# Substitutions in a nanobody directed at HPr

The target is the phosphocarrier protein HPr from Bacillota: MHTVRLESRYGAADGLTPPIAAKIAECASKYKAHLSIVAGGRMTQIESLISVLSMDLRRGLPLTIVAEGPDAEAAAEDMRKLIEG

The starting nanobody, numbered sequentially along its chain, is: QVQLVESGGGLVQAGGSLRLSCTASGRTSSIGTMAWFRQAPGKERDRVSAIVFSIDFAWYHDSVKGRFTISRDNAKNTVYLQMNSLKPEDTAVYYCAASDPDGGWFPKDYDYWGQGTQVTVSS

Here is the predicted structure of the unmutated complex.
Amino acid sequence: MHTVRLESRYGAADGLTPPIAAKIAECASKYKAHLSIVAGGRMTQIESLISVLSMDLRRGLPLTIVAEGPDAEAAAEDMRKLIEG
Amino acid sequence: QVQLVESGGGLVQAGGSLRLSCTASGRTSSIGTMAWFRQAPGKERDRVSAIVFSIDFAWYHDSVKGRFTISRDNAKNTVYLQMNSLKPEDTAVYYCAASDPDGGWFPKDYDYWGQGTQVTVSS
């Protein structure tokens, strides 16, 4: 199984909002890889809008994007760009 | 144990409007998200719009933003898709789908599907 880990930082000026959470979930849906975000010592799988909204992301918060699957590199990089704003 | 029935499809000229309805029956209290998908001949089924009940959040695919509006009537267990400024590329079979309260984002996460209603937009 191919796994990619990218360090990043939450960059959106607003905290995590439903529109931003929808963008994150939609980004993940474009790839075969399974994506997760690790922040504050907690790993959250990006499975739905609600799972994304459960994260307490604030501007500047360091996080790790974890992607597992055949297109993990592309998925992780696309997600990193979205998250960094 | 949830039945979804779509209505409101038809033939309309480009620039016209249609309103689709999807009525849920059965164990509707377990539904957390309802969505509209569409599938044109030879293409994959795409999510057009969704409404997440717990946060009253409406989502739209970029191709329909500003033209389509999703809304709900809880008393009637009905979700609507108001489609304005229709284009020939909106021609598809439109499906209503529903999922449990922790609703997913992918088609595989929707447990219940309607039979579909044809929307045809002529130029």
């Amino acid at each position: 199984m191919h796994t990619v880990r990218l360090e990043s930082r939450y960059g959106a000026a607003d905290g995590l909002t439903p529109p931003i959470a929808a963008k994150i979930a939609e980004c993940a849906s474009k790839y075969k890889a399974h994506l997760s975000i690790v922040a504050g010592g907690r790993m959250t799988q990006i499975e739905s809008l609600i799972s994304v909204l459960s994260m307490d992301l604030r501007r500047g918060l360091p996080l790790t994007i974890v992607a597992e699957g055949p297109d993990a590199e592309a998925a992780a990089e696309d997600m990193r760009k979205l998250i960094e704003g | 144990q949830v039945q979804l029935v779509e209505s409101g499809g038809g033939l309309v000229q480009a620039g016209g409007s249609l309103r689709l309805s999807c009525t849920a029956s059965g164990r509707t209290s377990s539904i957390g998200t309802m969505a509209w998908f569409r599938q044109a001949p030879g293409k994959e089924r795409d999510r057009v719009s969704a409404i997440v009940f717990s946060i009253d959040f409406a989502w739209y695919h970029d191709s329909v933003k500003g033209r389509f509006t999703i809304s709900r009537d809880n008393a009637k267990n009905t979700v609507y898709l108001q489609m304005n400024s229709l284009k020939p590329e909106d021609t598809a079979v439109y499906y209503c789908a529903a999922s449990d309260p922790d609703g997913g984002w992918f088609p595989k996460d929707y447990d219940y599907w309607g039979q579909g209603t044809q929307v045809t937009v002529s130029s």

All structures and binding effects described here are computed predictions, not measurements.

## D102L and W105L

Leucine replaces binder residues D102, which grazes HPr S48, and W105, which lies against HPr A22, A25, E26 and L49 and hydrogen-bonds to E26. The variant is predicted to underperform the starting design, the initial baseline. It has no reliable placement on HPr. Losing the broad indole ring is a plausible cause, although D102L may contribute.

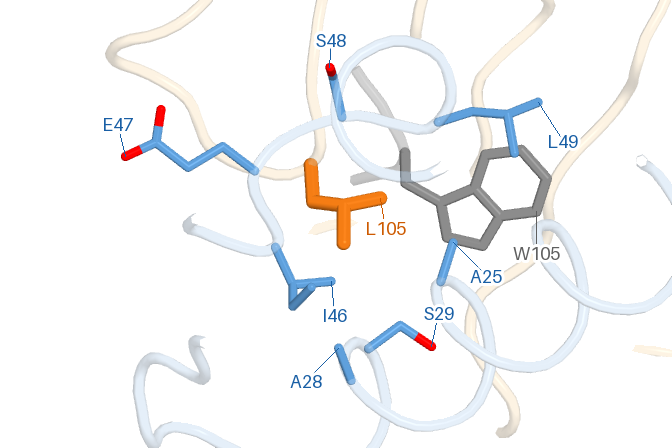
W105L is shown near HPr A25, S29 and L49, with the old side chain gray, the new one orange and target residues blue. These views use one predicted model apiece and draw its polar contacts as dashes; a bond that most other predictions lack is treated as absent in the text.

## D111L

Binder D111, in CDR3, has no persistent target contact. In silico, the affinity of D111L improves over the baseline, and the substitution is carried forward. The leucine also lacks steady contact, suggesting an indirect effect on loop conformation. Binder I55 gains packing with HPr I50, and binder F106 with HPr A28, while binder W105 loses packing with HPr A22 and E26.

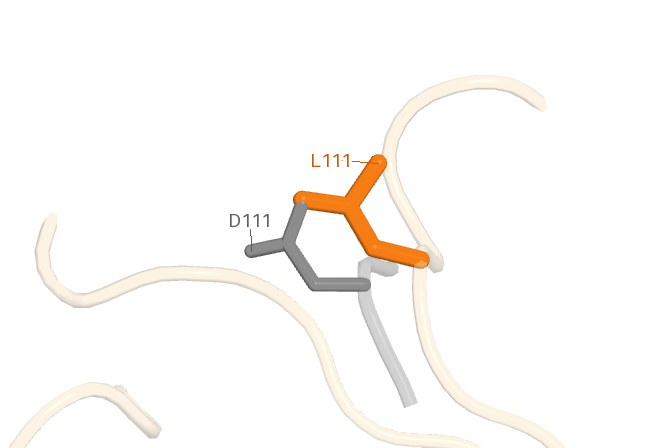
D111L is shown with no target residue close enough to draw.

## F57L, G103R and D109E

Binder F57 covers HPr P18, P19, A22 and L49, while binder G103 and D109 brush HPr S48 and E47, respectively. With these substitutions, predicted binding comes out far weaker than for the baseline. No dependable complex emerges; lost aromatic surface or a poorly accommodated arginine could be responsible.

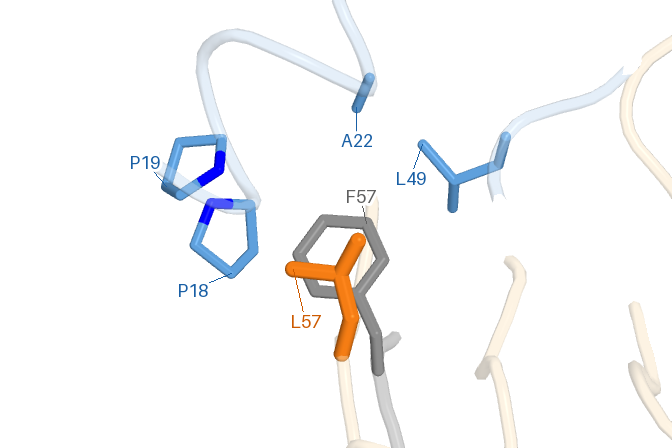
F57L is shown beside HPr P18, P19, A22 and L49.

## D102T and G103V

Both original binder residues only skim HPr S48. The computed effect of replacing them is strongly unfavorable, and the binding geometry becomes uncertain. Threonine and valine both branch at the β-carbon, which may restrict the backbone shapes available to CDR3.

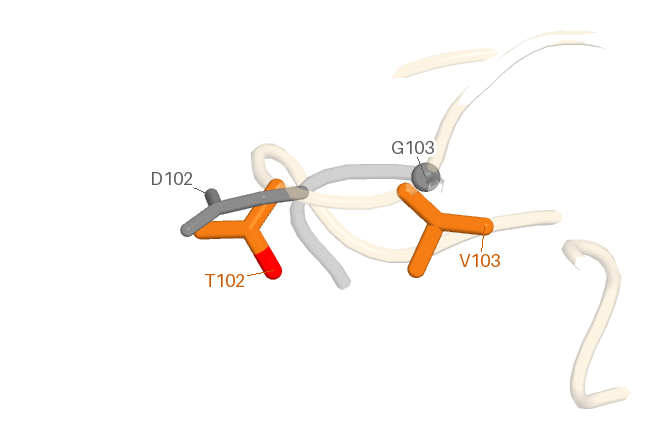
D102T and G103V are shown with no target residue in drawing range.

## S54T and F106L

Binder S54 lightly touches HPr I50, and binder F106 rests against HPr A28, S29 and E47. The substitutions give a much worse predicted binder, with no well-defined position on the target. Leucine may cover this surface less fully than a flat ring, but its effect cannot be separated from that of S54T.

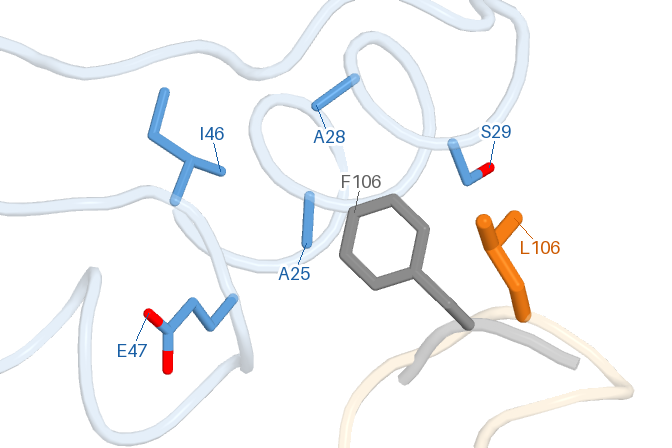
F106L is overlaid on the earlier design's pose near HPr A28, S29 and E47.

## G103R and W105Q

Binder G103 grazes HPr S48; binder W105 meets HPr A25 and L49 and hydrogen-bonds to E26. This variant is expected to bind far worse, and its contacts cannot be assigned. Glutamine can donate a hydrogen bond but lacks the indole's nonpolar face, and arginine may fit poorly where glycine was.

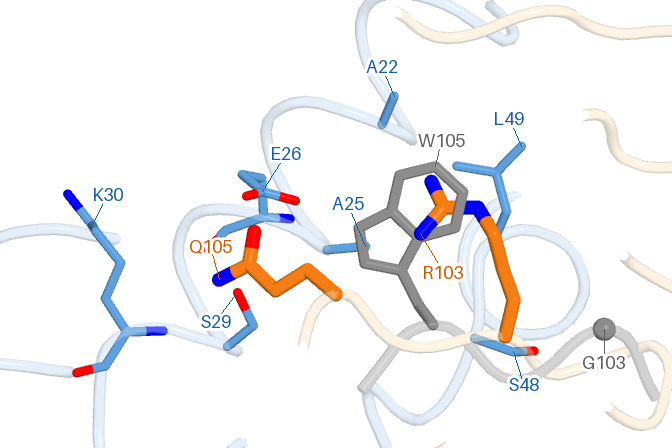
W105Q and G103R are superimposed on the earlier design's pose near HPr A25, E26, S48 and L49.

## T33L and G104S

Binder T33, in CDR1, makes no lasting contact, and binder G104 brushes HPr E47 and S48. Assessed computationally, the variant outperforms the baseline and replaces it. L33 and S104 engage HPr no more than their predecessors, though binder F106 gains packing with HPr I46. The contacts do not reveal which substitution helps.

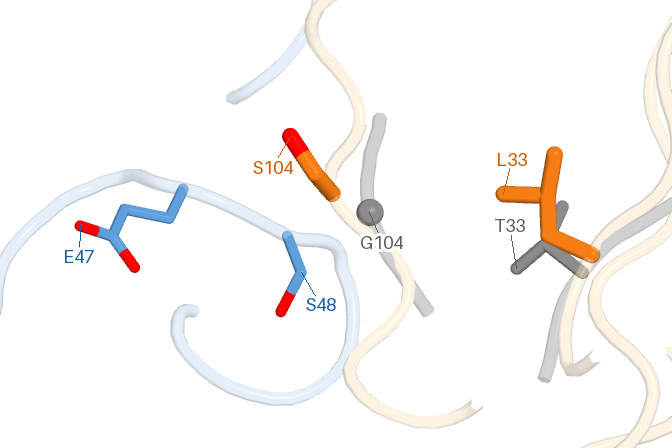
G104S and T33L are shown with HPr E47 and S48.

## G32S and D100R

Neither G32 nor D100 of the binder consistently reaches HPr. In silico, the variant's affinity declines sharply, and no reliable bound arrangement remains. Direct contacts do not explain this; losing a glycine or reversing a charge might disturb the loops.

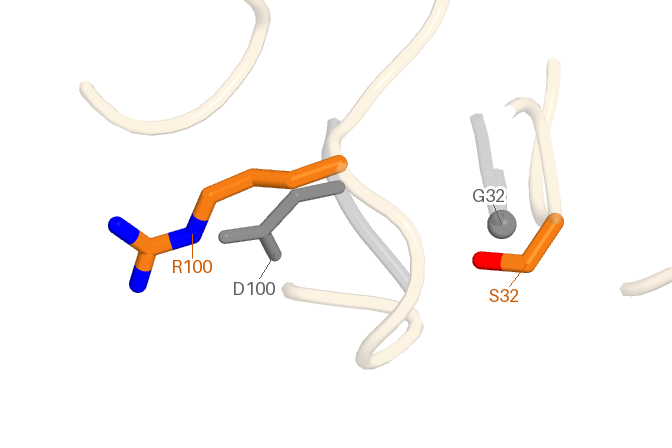
G32S and D100R appear without any target residue near enough to draw.

## V52A and S104K

Binder V52 skims HPr L49 and I50, and binder S104 skims HPr E47 and S48. With V52A and S104K, modelled binding comes out stronger, and both join the baseline.

K104 packs against HPr E47, where its positive charge plausibly suits the glutamate, while A52 grazes only HPr L49. Binder D102 gains packing and a backbone hydrogen bond with HPr I50, and binder I55 shifts from HPr I50 to L53. Binder F57 and F106 lose packing with HPr L49 and I46, respectively. Either substitution could drive this rearrangement.

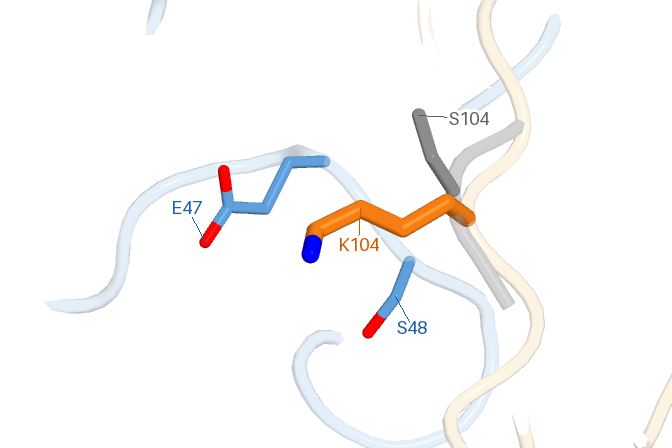
S104K is shown beside HPr E47 and S48.

## L33M, D102N and G103L

In this baseline, binder L33 brushes HPr L49. Binder D102 makes backbone hydrogen bonds with HPr S48, L49 and I50 and lies against I50, while binder G103 bonds to HPr L49, backbone to backbone. The predicted effect of the three substitutions is favorable, and all are kept.

L103 preserves its backbone bond and adds packing against HPr L49 and I50. N102 retains only the bonds to HPr S48 and I50, M33 remains peripheral, and binder F106 gains packing with HPr E47. Covering two hydrophobic target residues with leucine is a reasonable explanation, though G103L is not tested alone.

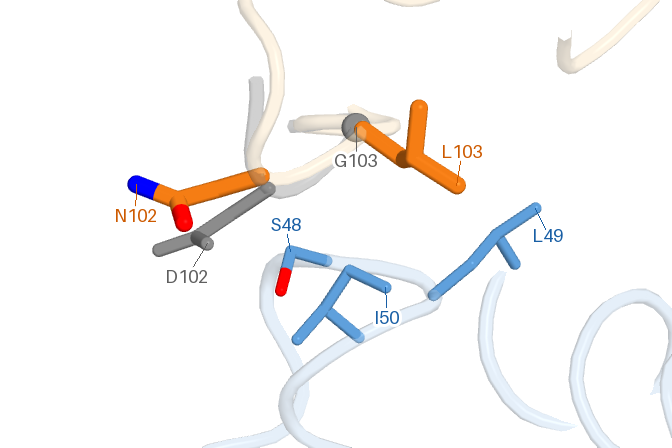
D102N and G103L are shown with HPr S48, L49 and I50.

## A52F and W59R

In the binder's CDR2, A52 has no stable contact, whereas W59 lies against HPr A22 and E26. The substitutions yield a far worse computed binder that cannot be placed reliably. Arginine could in principle pair with HPr E26, but lost aromatic packing or added bulk at binder position 52 may outweigh that.

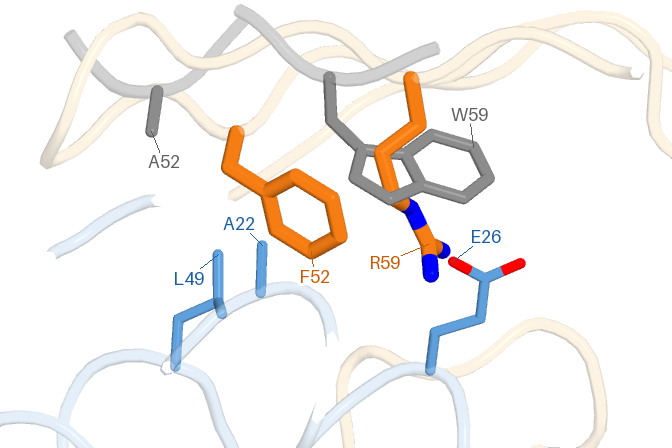
W59R and A52F are shown near HPr A22, E26 and L49.

## L103R and F106L

Binder L103 covers HPr L49 and I50 and bonds to the L49 backbone; binder F106 meets HPr A28, S29 and E47. The variant is predicted to bind far worse, with no dependable bound structure. Either the added charge or the lost ring could disrupt packing.

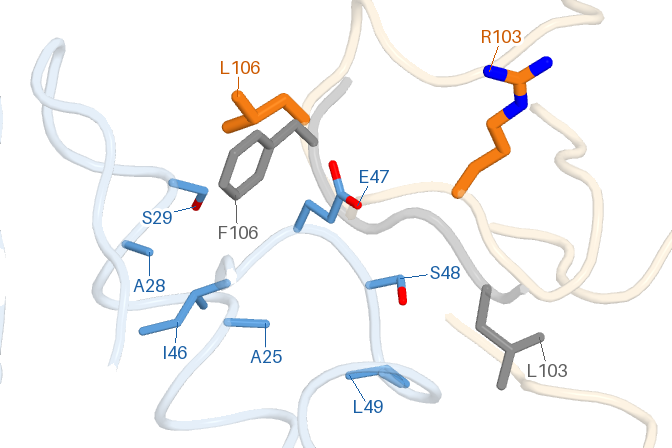
F106L and L103R are overlaid on the earlier design's pose near HPr A28, S29, E47 and L49.

## S54D and I55L

Binder S54 now lacks persistent contact, while binder I55 sits against HPr P18 and L53. The modelled variant underperforms the baseline by a wide margin, and its orientation is unresolved. A new charge near this nonpolar patch may be costly, or leucine's different branching may fit poorly.

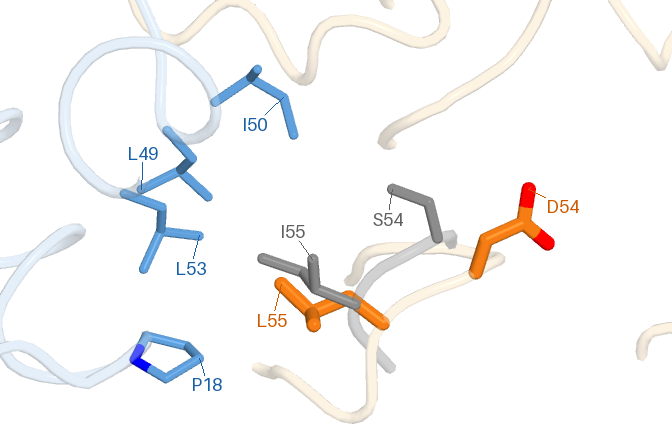
I55L and S54D are shown with HPr P18, L49, I50 and L53.

## M33V, W59H and N102H

Binder M33 grazes HPr L49, binder W59 covers HPr A22 and E26, and binder N102 makes backbone hydrogen bonds with HPr S48 and I50. In silico, the variant's affinity falls steeply, leaving no trustworthy contacts. Histidine may be too small at position 59 or awkward at 102; the three effects are not separable.

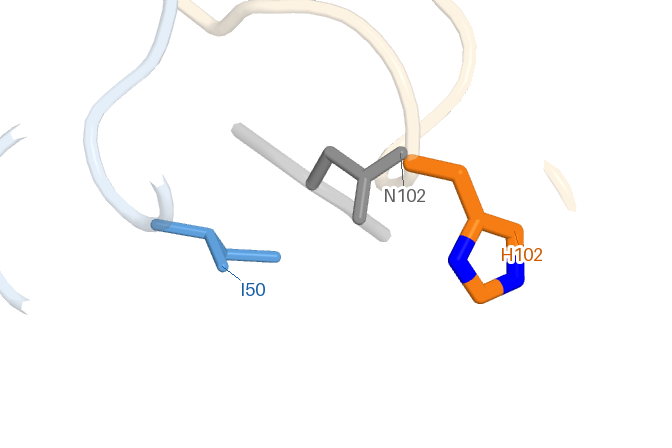
N102H is shown beside HPr I50.

## L103R

Binder L103 lies against HPr L49 and I50 and shares a backbone hydrogen bond with L49. With L103R, computed binding comes out far weaker, and no convincing complex forms. Here a single substitution accounts for the loss, probably because it puts a charged group against hydrophobic side chains. Arginine at this position may also have hurt the earlier variants containing it.

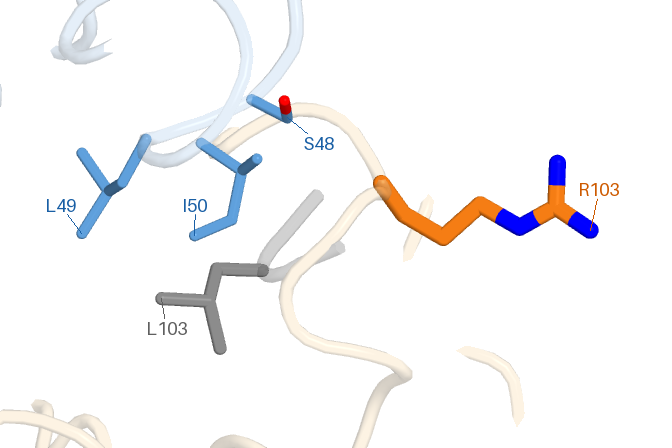
L103R is overlaid on the earlier design's pose beside HPr S48, L49 and I50.

## F57Y, L103F and K104V

Binder F57 rests on HPr P18, P19 and A22, binder L103 on HPr L49 and I50, and binder K104 on HPr E47. The predicted effect is strongly unfavorable, and the new contacts are uncertain. A hydroxyl on a nonpolar patch, a bulkier side chain and a lost positive charge are all possible causes.

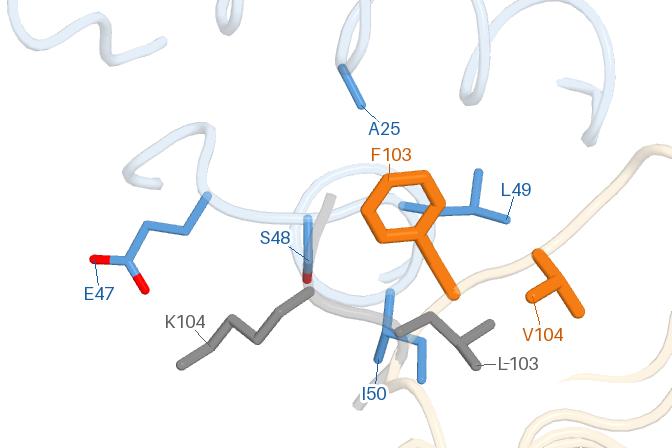
L103F and K104V are shown near HPr E47, S48, L49 and I50.

## F57M and F106Y

Binder F57 covers HPr P18, P19 and A22, while binder F106 contacts HPr A28, S29 and E47. The substitutions give a much worse modelled binder with no reliable placement. Methionine lacks a flat ring to lay against the prolines, and tyrosine's hydroxyl may crowd its site; either could matter.

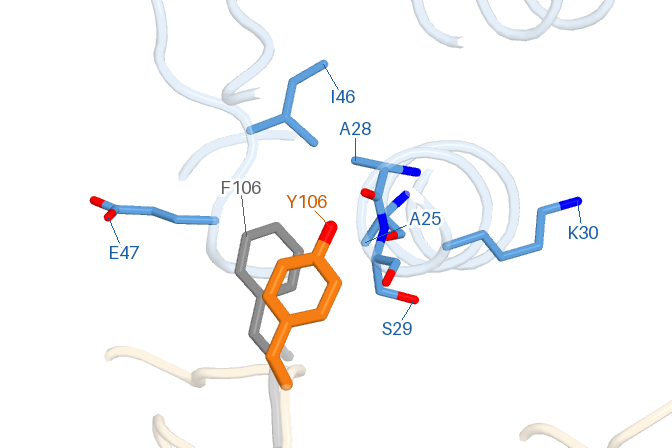
F106Y is superimposed on the earlier design's pose near HPr A28, S29, I46 and E47.

## F57L, P101I and L103F

Binder P101 only brushes HPr I50, whereas binder F57 lies against HPr P18, P19 and A22, and binder L103 against HPr L49 and I50. The variant is expected to bind far worse, and its geometry is unresolved. Altered packing at position 57 or 103 may be responsible, or CDR3 may loosen without its proline.

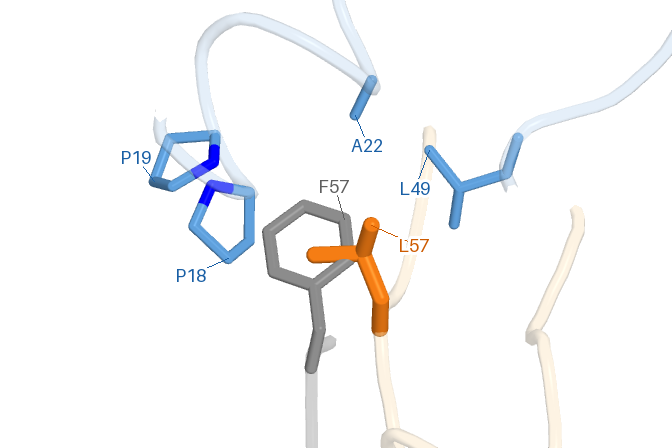
F57L is shown with HPr P18, P19, A22 and L49.

## P101L and F106L

Binder P101 skims HPr I50, and binder F106 spans HPr A28, S29 and E47. Assessed computationally, the variant underperforms the baseline. L101 still grazes HPr I50, but L106 packs against HPr S29 alone. The lost contacts with HPr A28 and E47 point to F106L, although P101L may contribute.

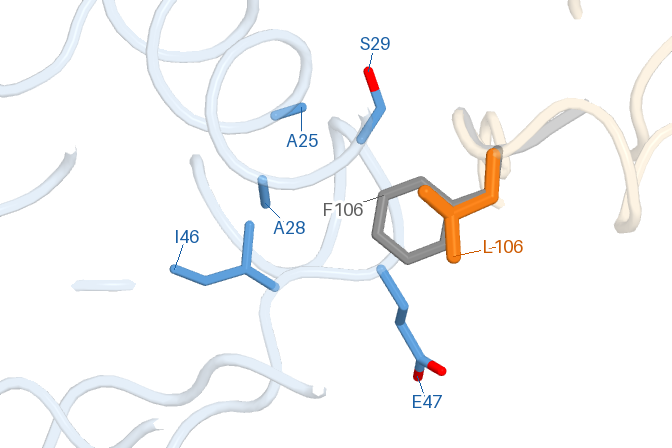
F106L is shown near HPr A25, A28, S29, I46 and E47.

## T33M, V52A, D102N, G103L, G104K and D111L

The best design overall carries these substitutions relative to the start. It is predicted to bind far better than the starting nanobody, and its modelled interface is well defined.

Its sequence is: QVQLVESGGGLVQAGGSLRLSCTASGRTSSIGMMAWFRQAPGKERDRVSAIAFSIDFAWYHDSVKGRFTISRDNAKNTVYLQMNSLKPEDTAVYYCAASDPNLKWFPKDYLYWGQGTQVTVSS

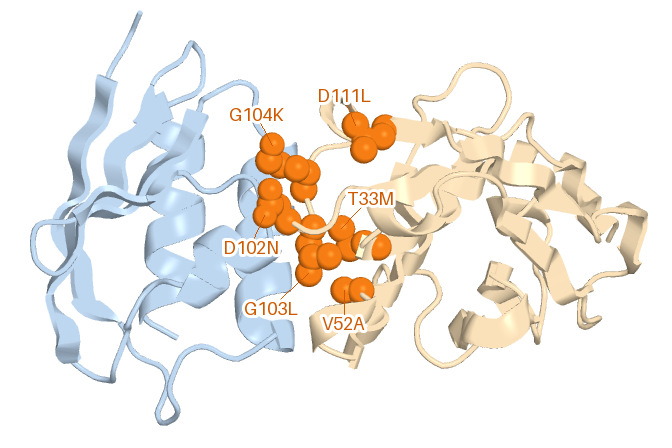
The final complex shows HPr in pale blue and the binder in pale orange, with side chains that differ from the start as orange spheres.

The predictions favor a binder that lays nonpolar, mostly aromatic side chains across HPr's helices. In CDR2, I55 covers HPr P18 and L53, F57 covers HPr P18, P19 and A22, and W59 covers HPr A22 and E26. In CDR3, W105 meets HPr A25, E26 and L49, and F106 meets HPr A28, S29 and E47. HPr E26 also forms a hydrogen bond with binder W105 and a salt bridge with binder framework residue R47.

Along HPr E47 to I50, the predictions favor backbone hydrogen bonds from binder positions 102, 103 and 105, leucine at 103 against HPr L49 and I50, and lysine at 104 beside HPr E47. Away from direct contact, they prefer leucine to aspartate at binder position 111.

The clearest thing to avoid is arginine at binder position 103. Every variant replacing I55, F57, W59, W105 or F106 is also predicted to bind worse, which argues for keeping these residues, although none is replaced in isolation.